The target is a glutaredoxin from Bacillota.

Target sequence: MKKITAFYLTGCPYCANAKKALKDLIAENPEYGKVEIDWIEETQHPDLVAGHQYYYDPSMFDGFHKLYEAQPGESFEETKANVRRVLDYALKY

Starting nanobody, numbered sequentially along the chain: QVQLQESGGGLVQPGGSLRLSCAASGTISEIFYMGWYRQAPGKERELVASIFYDGTTNYAESVEGRFTISRDNVKNTLYLQMNSLKPEDTAMYYCRDGHYRSWGQGTQVTVSS

Here is the predicted structure of the unmutated complex.
């Protein structure tokens, strides 16, 4: 099972949507609650952000491998589908 | 890449007002996020206010109701209107973009009687 790193910004609506989507997904399938996600606020931890290539928040990684990066205009349903794919990835490996 | 330059800082008495500007050297029309941060001597840099591409704003609790963030996509400029200033607002103020994660050089705000 892979540990996930999620970079976010305080006050970001896409970050809020991803966190809500995560909560909804765990309620639908408790196995998703087994996935460890380390939420890192990017302005407070520039040393942890170093070496990760992304432009939008949130962005989710396995090590330095980007699994998901939010895009401007992304709907909640699109965000939920993307977060589900990250969780499925983490459970599979 | 984008370069950011803050201006509008200065010395002001408690209860006074200042308007900070952050001029961008390039187009900011599609920038996902811009924010104002501040750092007082010996303290961590903290978020003051932010604005997202969809107009969503966020404020630190200590400044809510007193500060207003806005941006002008025509002038490629971010603003911070600061009213009812207090001595605890004394800090170096920085603007930041979330696309390139660039910081400006900062502008000093000093609130003292």

All structures and changes in binding described here were predicted by computation, and none was confirmed by measurement.

The first step introduced p.His99Leu/p.Arg101Phe into CDR3 of the starting design, the initial reference, and predicted affinity fell. His99 had rested against target Tyr55, while Arg101 had lain against target Tyr54 and hydrogen-bonded to its backbone. The variant could not be placed reliably on the target. Neither new side chain can form that bond, a plausible cost, although the replacements were not separated.

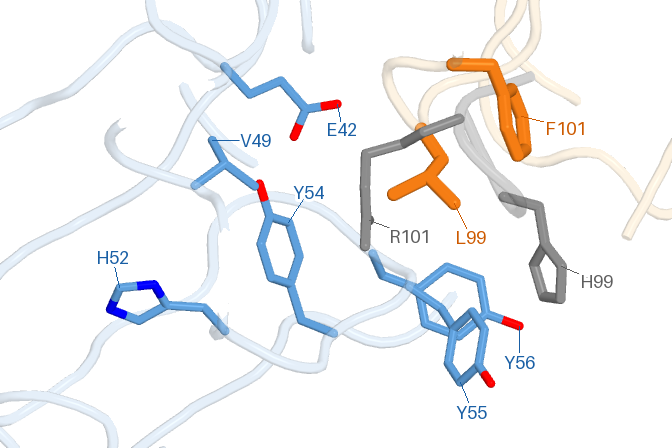
The p.His99Leu/p.Arg101Phe variant is overlaid on the earlier pose near target Tyr54 and Tyr55, with old side chains gray, new ones orange and target residues blue. Here and below, any dashes link polar atoms that lie close in one sampled model; the text follows the consensus of the predictions, so the two can differ.

Next, p.Phe32Glu/p.Thr56Ser gave a poorer predicted binder. Phe32 in CDR1 had touched target Cys12, Tyr14, Tyr56 and Asp57, and Thr56 in CDR2 had met target Pro13. No dependable binding mode emerged. A carboxylate near Asp57 may have been repelled, and serine lacks a methyl group to offer the proline.

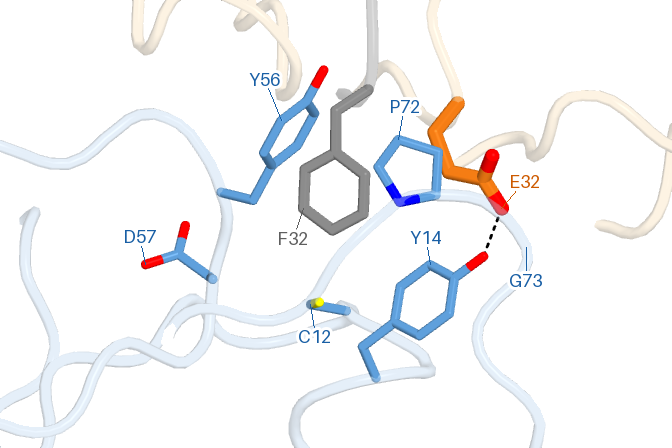
The p.Phe32Glu replacement is shown with target Cys12, Tyr14, Tyr56 and Asp57.

The pair p.Phe52Trp/p.Gly98Asn was expected to enhance affinity, and it became the reference. In CDR2, Trp52 kept the phenylalanine's contacts with target Cys12 and Pro13 but exchanged Gly11 for Leu9. In CDR3, Gly98 had only grazed target Tyr55, whereas Asn98 reached Leu9. Binder Tyr100 gained target Tyr55, while binder Phe32 lost Cys12, Tyr14 and Tyr56. Better coverage of the leucine may have helped, but this step alone could not credit either replacement.

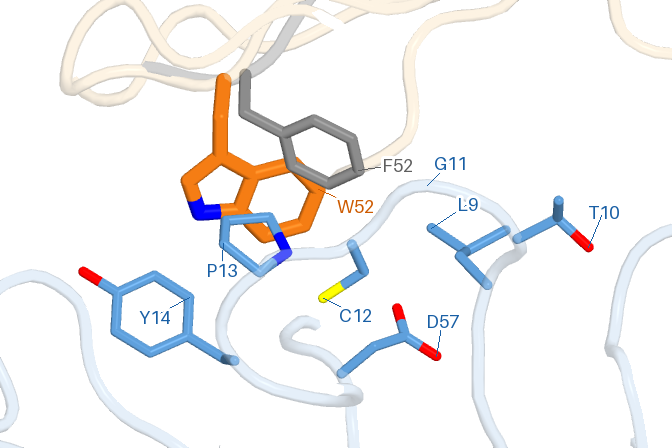
The p.Phe52Trp replacement is shown beside target Leu9 through Tyr14.

With p.Tyr33Trp/p.Tyr100Phe, predicted affinity fell sharply. In the reference, CDR1 residue Tyr33 had leaned on target Tyr56, and Tyr100 on target Tyr55. Both positions stayed aromatic, yet the modelled arrangement became uncertain. The larger indole may have been hard to accommodate, though the contacts did not identify a cause.

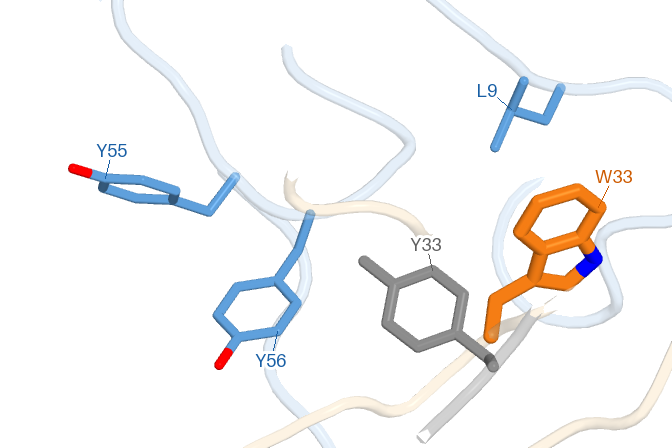
The p.Tyr33Trp replacement is shown with target Leu9, Tyr55 and Tyr56.

A much poorer predicted binder resulted from p.Asn58Asp/p.Asn98Trp. Asn58 in CDR2 had touched target Gly11 and hydrogen-bonded to its backbone, and Asn98 had met target Leu9. No trustworthy complex was obtained. Aspartate would bring charge to an uncharged loop, while tryptophan might crowd the leucine, and either could have been responsible.

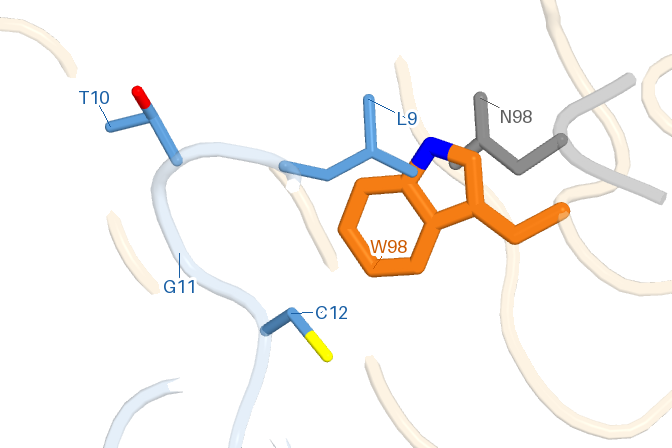
The p.Asn98Trp replacement is shown near target Leu9 through Cys12.

The following step, p.Tyr33Phe/p.Tyr100Lys, was expected to reduce affinity. The two binder tyrosines had contacted target Tyr56 and Tyr55, respectively, and the variant's position on the target was unresolved. One replacement removed a hydroxyl and the other traded a ring for a flexible cation, but their effects could not be told apart.

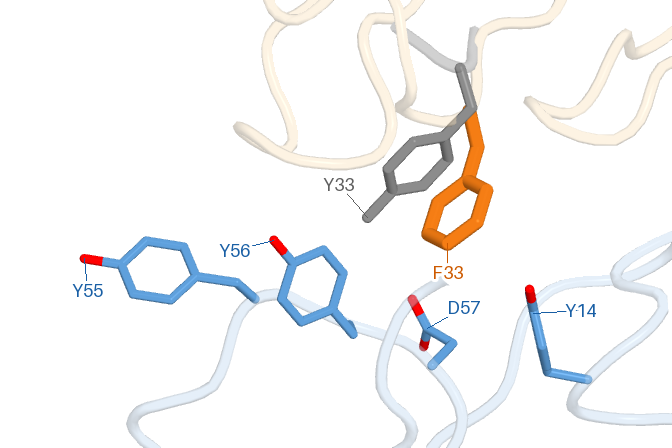
The p.Tyr33Phe replacement is shown with target Tyr14, Tyr55, Tyr56 and Asp57.

Predicted affinity rose with p.Asn58Tyr, which was carried into the reference. Tyr58 gave up the asparagine's hydrogen bond to the backbone of target Gly11, but lay against both Thr10 and Gly11. Glycine leaves the backbone exposed, so a flat ring can approach closely. The broader contact apparently outweighed the lost bond.

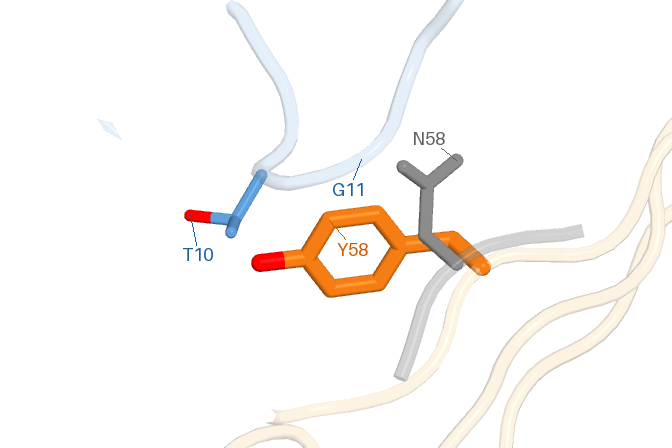
The p.Asn58Tyr replacement is shown with target Thr10 and Gly11.

After p.His99Trp/p.Arg101Leu, predicted affinity dropped steeply. His99 had by then contacted target Tyr55 and Tyr56, while Arg101 had touched target Glu42 and Tyr54 and kept its backbone hydrogen bond. The variant had no well-defined pose. As in the first step, losing arginine's reach and polar tip was a possible cause, confounded by the change at position 99.

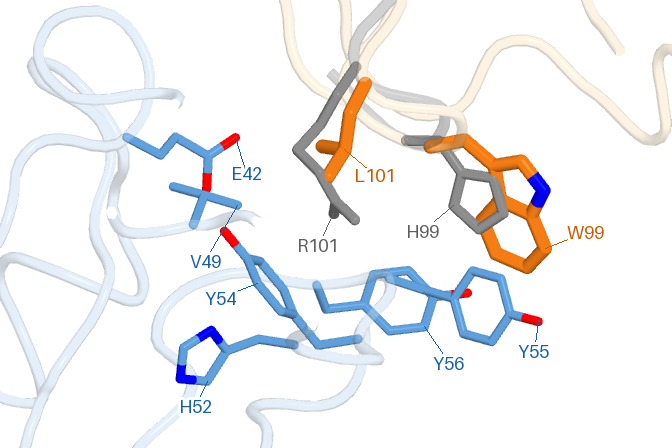
The p.His99Trp/p.Arg101Leu replacements are shown near target Glu42, Tyr54, Tyr55 and Tyr56.

The reversion p.Asn98Gly made a poorer predicted binder. Position 98 lost target Leu9 and only brushed Tyr55. Binder Tyr33 shifted from target Tyr56 and the Tyr55 backbone to Leu9, and binder Tyr100 lost Tyr55, although Phe32 regained target Tyr14 and Tyr56. This isolated a benefit of Asn98, which may both cover the leucine and steady CDR3 better than flexible glycine does.

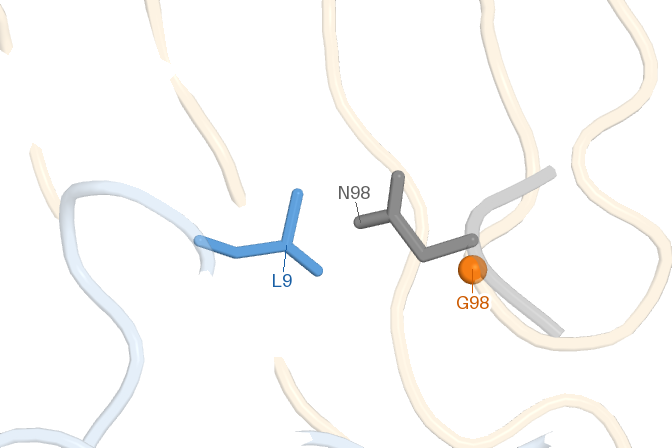
The p.Asn98Gly replacement is shown with target Leu9.

Predicted affinity was essentially unchanged by p.Tyr53Ile/p.Tyr100Glu, and the reference was retained. In CDR2, Ile53 kept the tyrosine's contacts with target Tyr14 and Pro72 but lost Tyr56. Glu100 made no lasting contact, where Tyr100 had met target Tyr55. Binder Tyr33 and Asn98 also lost contacts, while Phe32 gained target Tyr14, Tyr56 and Asp57, perhaps in compensation. Neither tyrosine was indispensable in this combination.

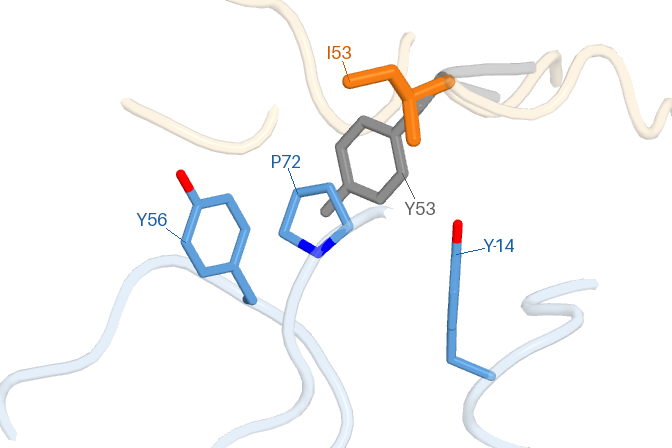
The p.Tyr53Ile replacement is shown with target Tyr14, Tyr56 and Pro72.

On its own, p.Tyr53Val was expected to reduce affinity greatly. Tyr53 had spanned target Tyr14, Tyr56 and Pro72, but valine scarcely reached the proline. Binder Phe32 picked up all three, while Tyr33 and Tyr100 lost their contacts around target Tyr55 and Tyr56. Valine is one carbon smaller than isoleucine and was probably too short for this hydrophobic patch.

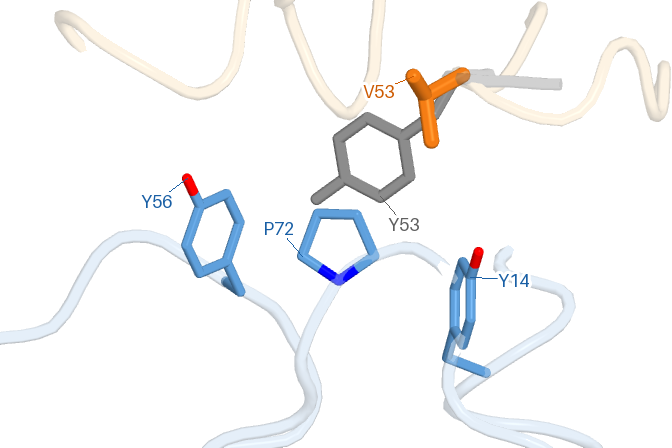
The p.Tyr53Val replacement is shown with target Tyr14, Tyr56 and Pro72.

The combination p.Tyr33Asn/p.Trp52Phe produced a much better predicted binder and became the reference. Tyr33 had touched target Tyr56 and hydrogen-bonded to the Tyr55 backbone, whereas Asn33 had no persistent partner. Phe52 covered target Leu9, Gly11, Cys12 and Pro13 as Trp52 had, without its hydrogen bond to the Gly11 backbone. Binder Arg101 gained target Val49, and binder Tyr53 lost Tyr14. These contacts did not readily explain so large a gain. Smaller side chains may have let the nanobody settle better, but neither replacement was isolated.

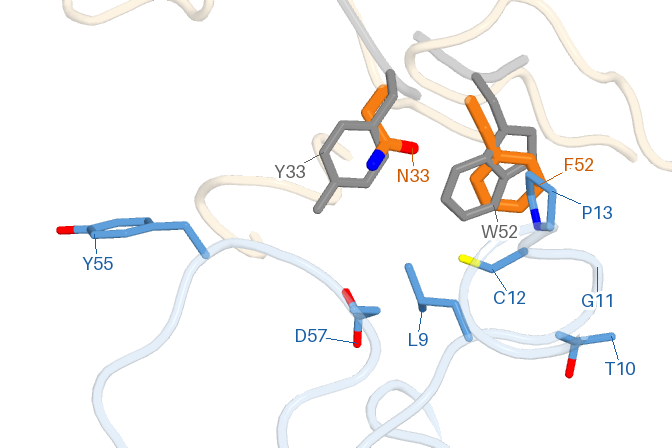
The p.Tyr33Asn/p.Trp52Phe replacements are shown near target Leu9 through Pro13, Tyr55 and Asp57.

Predicted affinity fell substantially with p.Tyr53Arg. Tyr53 had bridged target Tyr56 and Pro72, and arginine retained only the proline. Since arginine is long, reach alone was evidently insufficient, and the patch seemed to prefer a sizeable hydrophobic surface to a charged tip.

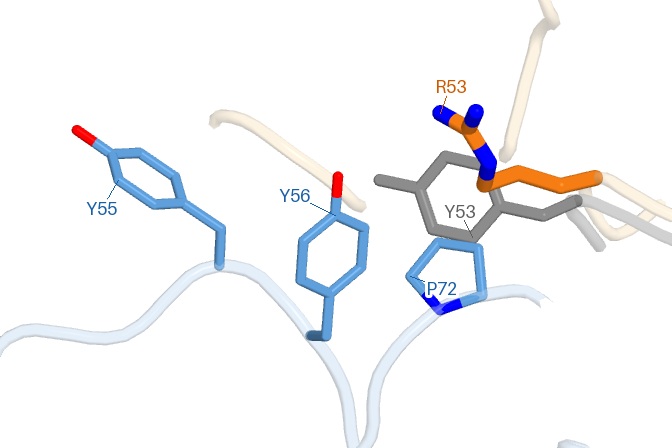
The p.Tyr53Arg replacement is shown with target Tyr55, Tyr56 and Pro72.

A large reduction in affinity was expected from p.Tyr53Trp/p.Tyr58Asp. Trp53 kept target Tyr56 and Pro72 and added both contact and a hydrogen bond with Tyr14. Asp58 kept target Gly11 but lost Thr10, and binder Arg101 lost target Val49. Exchanging the ring at position 58 for a charge was a plausible cause, consistent with the earlier Asp58 variant, although tryptophan could have contributed despite its extra contacts.

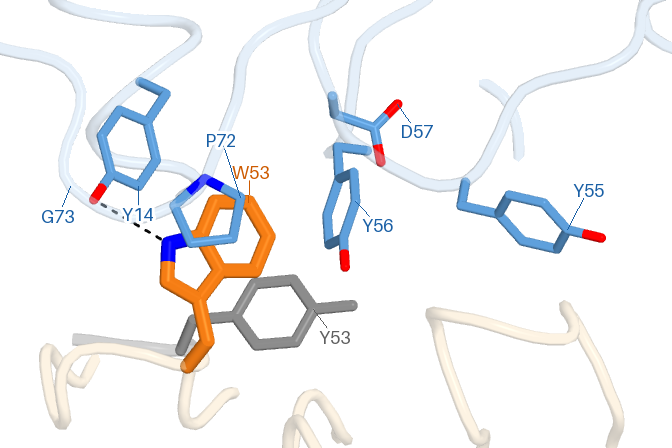
The p.Tyr53Trp replacement is shown with target Tyr14, Tyr56 and Pro72.

The replacement p.Arg101Ile gave a far poorer predicted binder. Arg101 had extended along target Glu42, Val49 and Tyr54 and hydrogen-bonded to the Tyr54 backbone. With isoleucine, no reliable placement was found. This single change supported what the phenylalanine and leucine variants had suggested: hydrophobic bulk probably cannot stand in for a long, positive hydrogen-bond donor here.

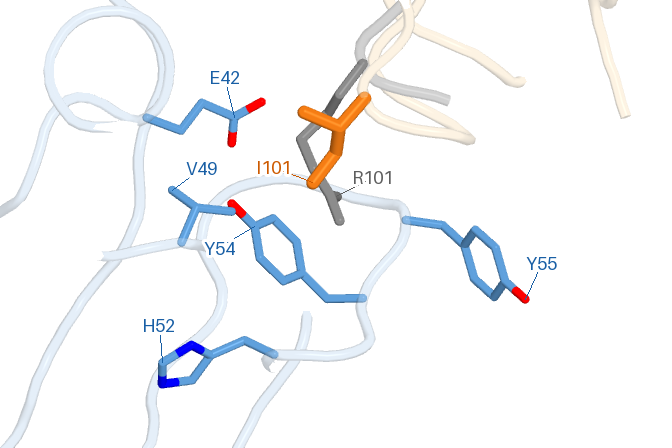
The p.Arg101Ile replacement is shown with target Glu42, Val49 and Tyr54.

With p.Thr56Val/p.Arg96Gly, predicted affinity declined markedly. Thr56 had touched target Pro13, while Arg96 in CDR3 had formed a salt bridge with target Glu42 and rested against Thr43. The variant's binding mode was left uncertain. Valine nearly preserves threonine's shape, whereas glycine removes the whole charged side chain, so the lost salt bridge was the likelier cause, though it was not examined alone.

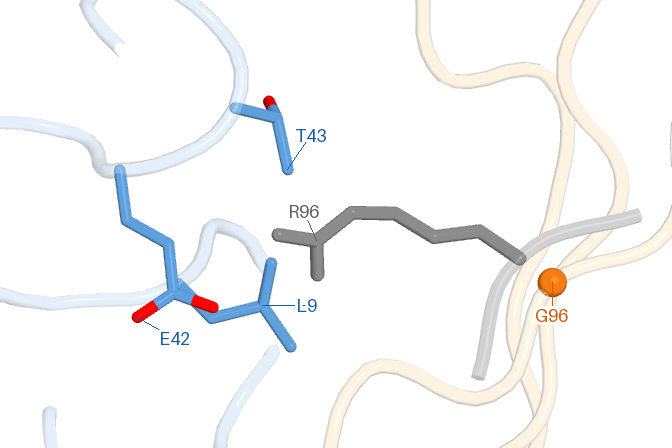
The p.Arg96Gly replacement is shown with target Leu9, Glu42 and Thr43.

The best design overall carried p.Tyr33Asn/p.Asn58Tyr/p.Gly98Asn, with position 52 back at phenylalanine. It was a far better predicted binder than the starting nanobody, and its interface was modelled with confidence.

Final sequence: QVQLQESGGGLVQPGGSLRLSCAASGTISEIFNMGWYRQAPGKERELVASIFYDGTTYYAESVEGRFTISRDNVKNTLYLQMNSLKPEDTAMYYCRDNHYRSWGQGTQVTVSS

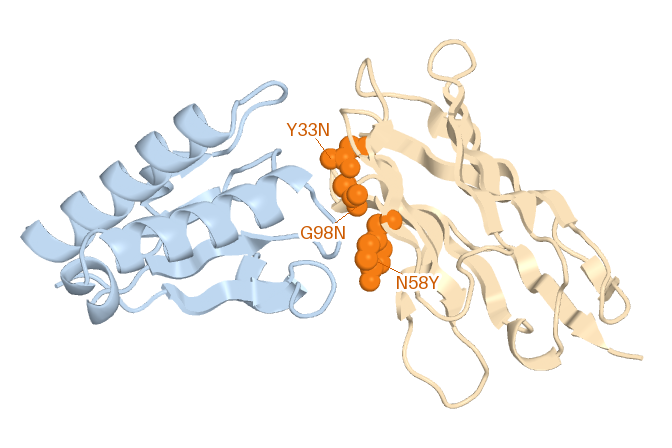
The whole final complex is shown with the target pale blue, the binder pale orange and the side chains that differ from the start as orange spheres.

Taken together, the predictions favored uncharged, close-fitting side chains over the target's Leu9 to Pro13 stretch: binder Phe52 across it, Tyr58 against Thr10 and Gly11, Asn98 beside Leu9 and Thr56 at Pro13. Framework residues Leu47 and Tyr37 added contacts with target Thr10 and Thr43, respectively, but were never varied. Around target Glu42, the predictions favored two arginines, Arg96 for the salt bridge and Arg101 for reaching Val49 and the Tyr54 backbone. Binder His99 and Tyr100 covered target Tyr55, although Tyr100 could be replaced in one combination. Target Tyr56 and Pro72 suited a substantial hydrophobic residue at binder position 53, with tyrosine retained and isoleucine tolerated in that same combination.

The clearest choices to avoid, each examined alone, were valine or arginine at binder position 53, glycine at 98 and isoleucine at 101. Aspartate at 58, glycine at 96 and added bulk at 33, 98 or 99 were disfavored only in pairs. Extra hydrogen bonds were no guarantee of higher predicted affinity, since two of the favored steps gave some up.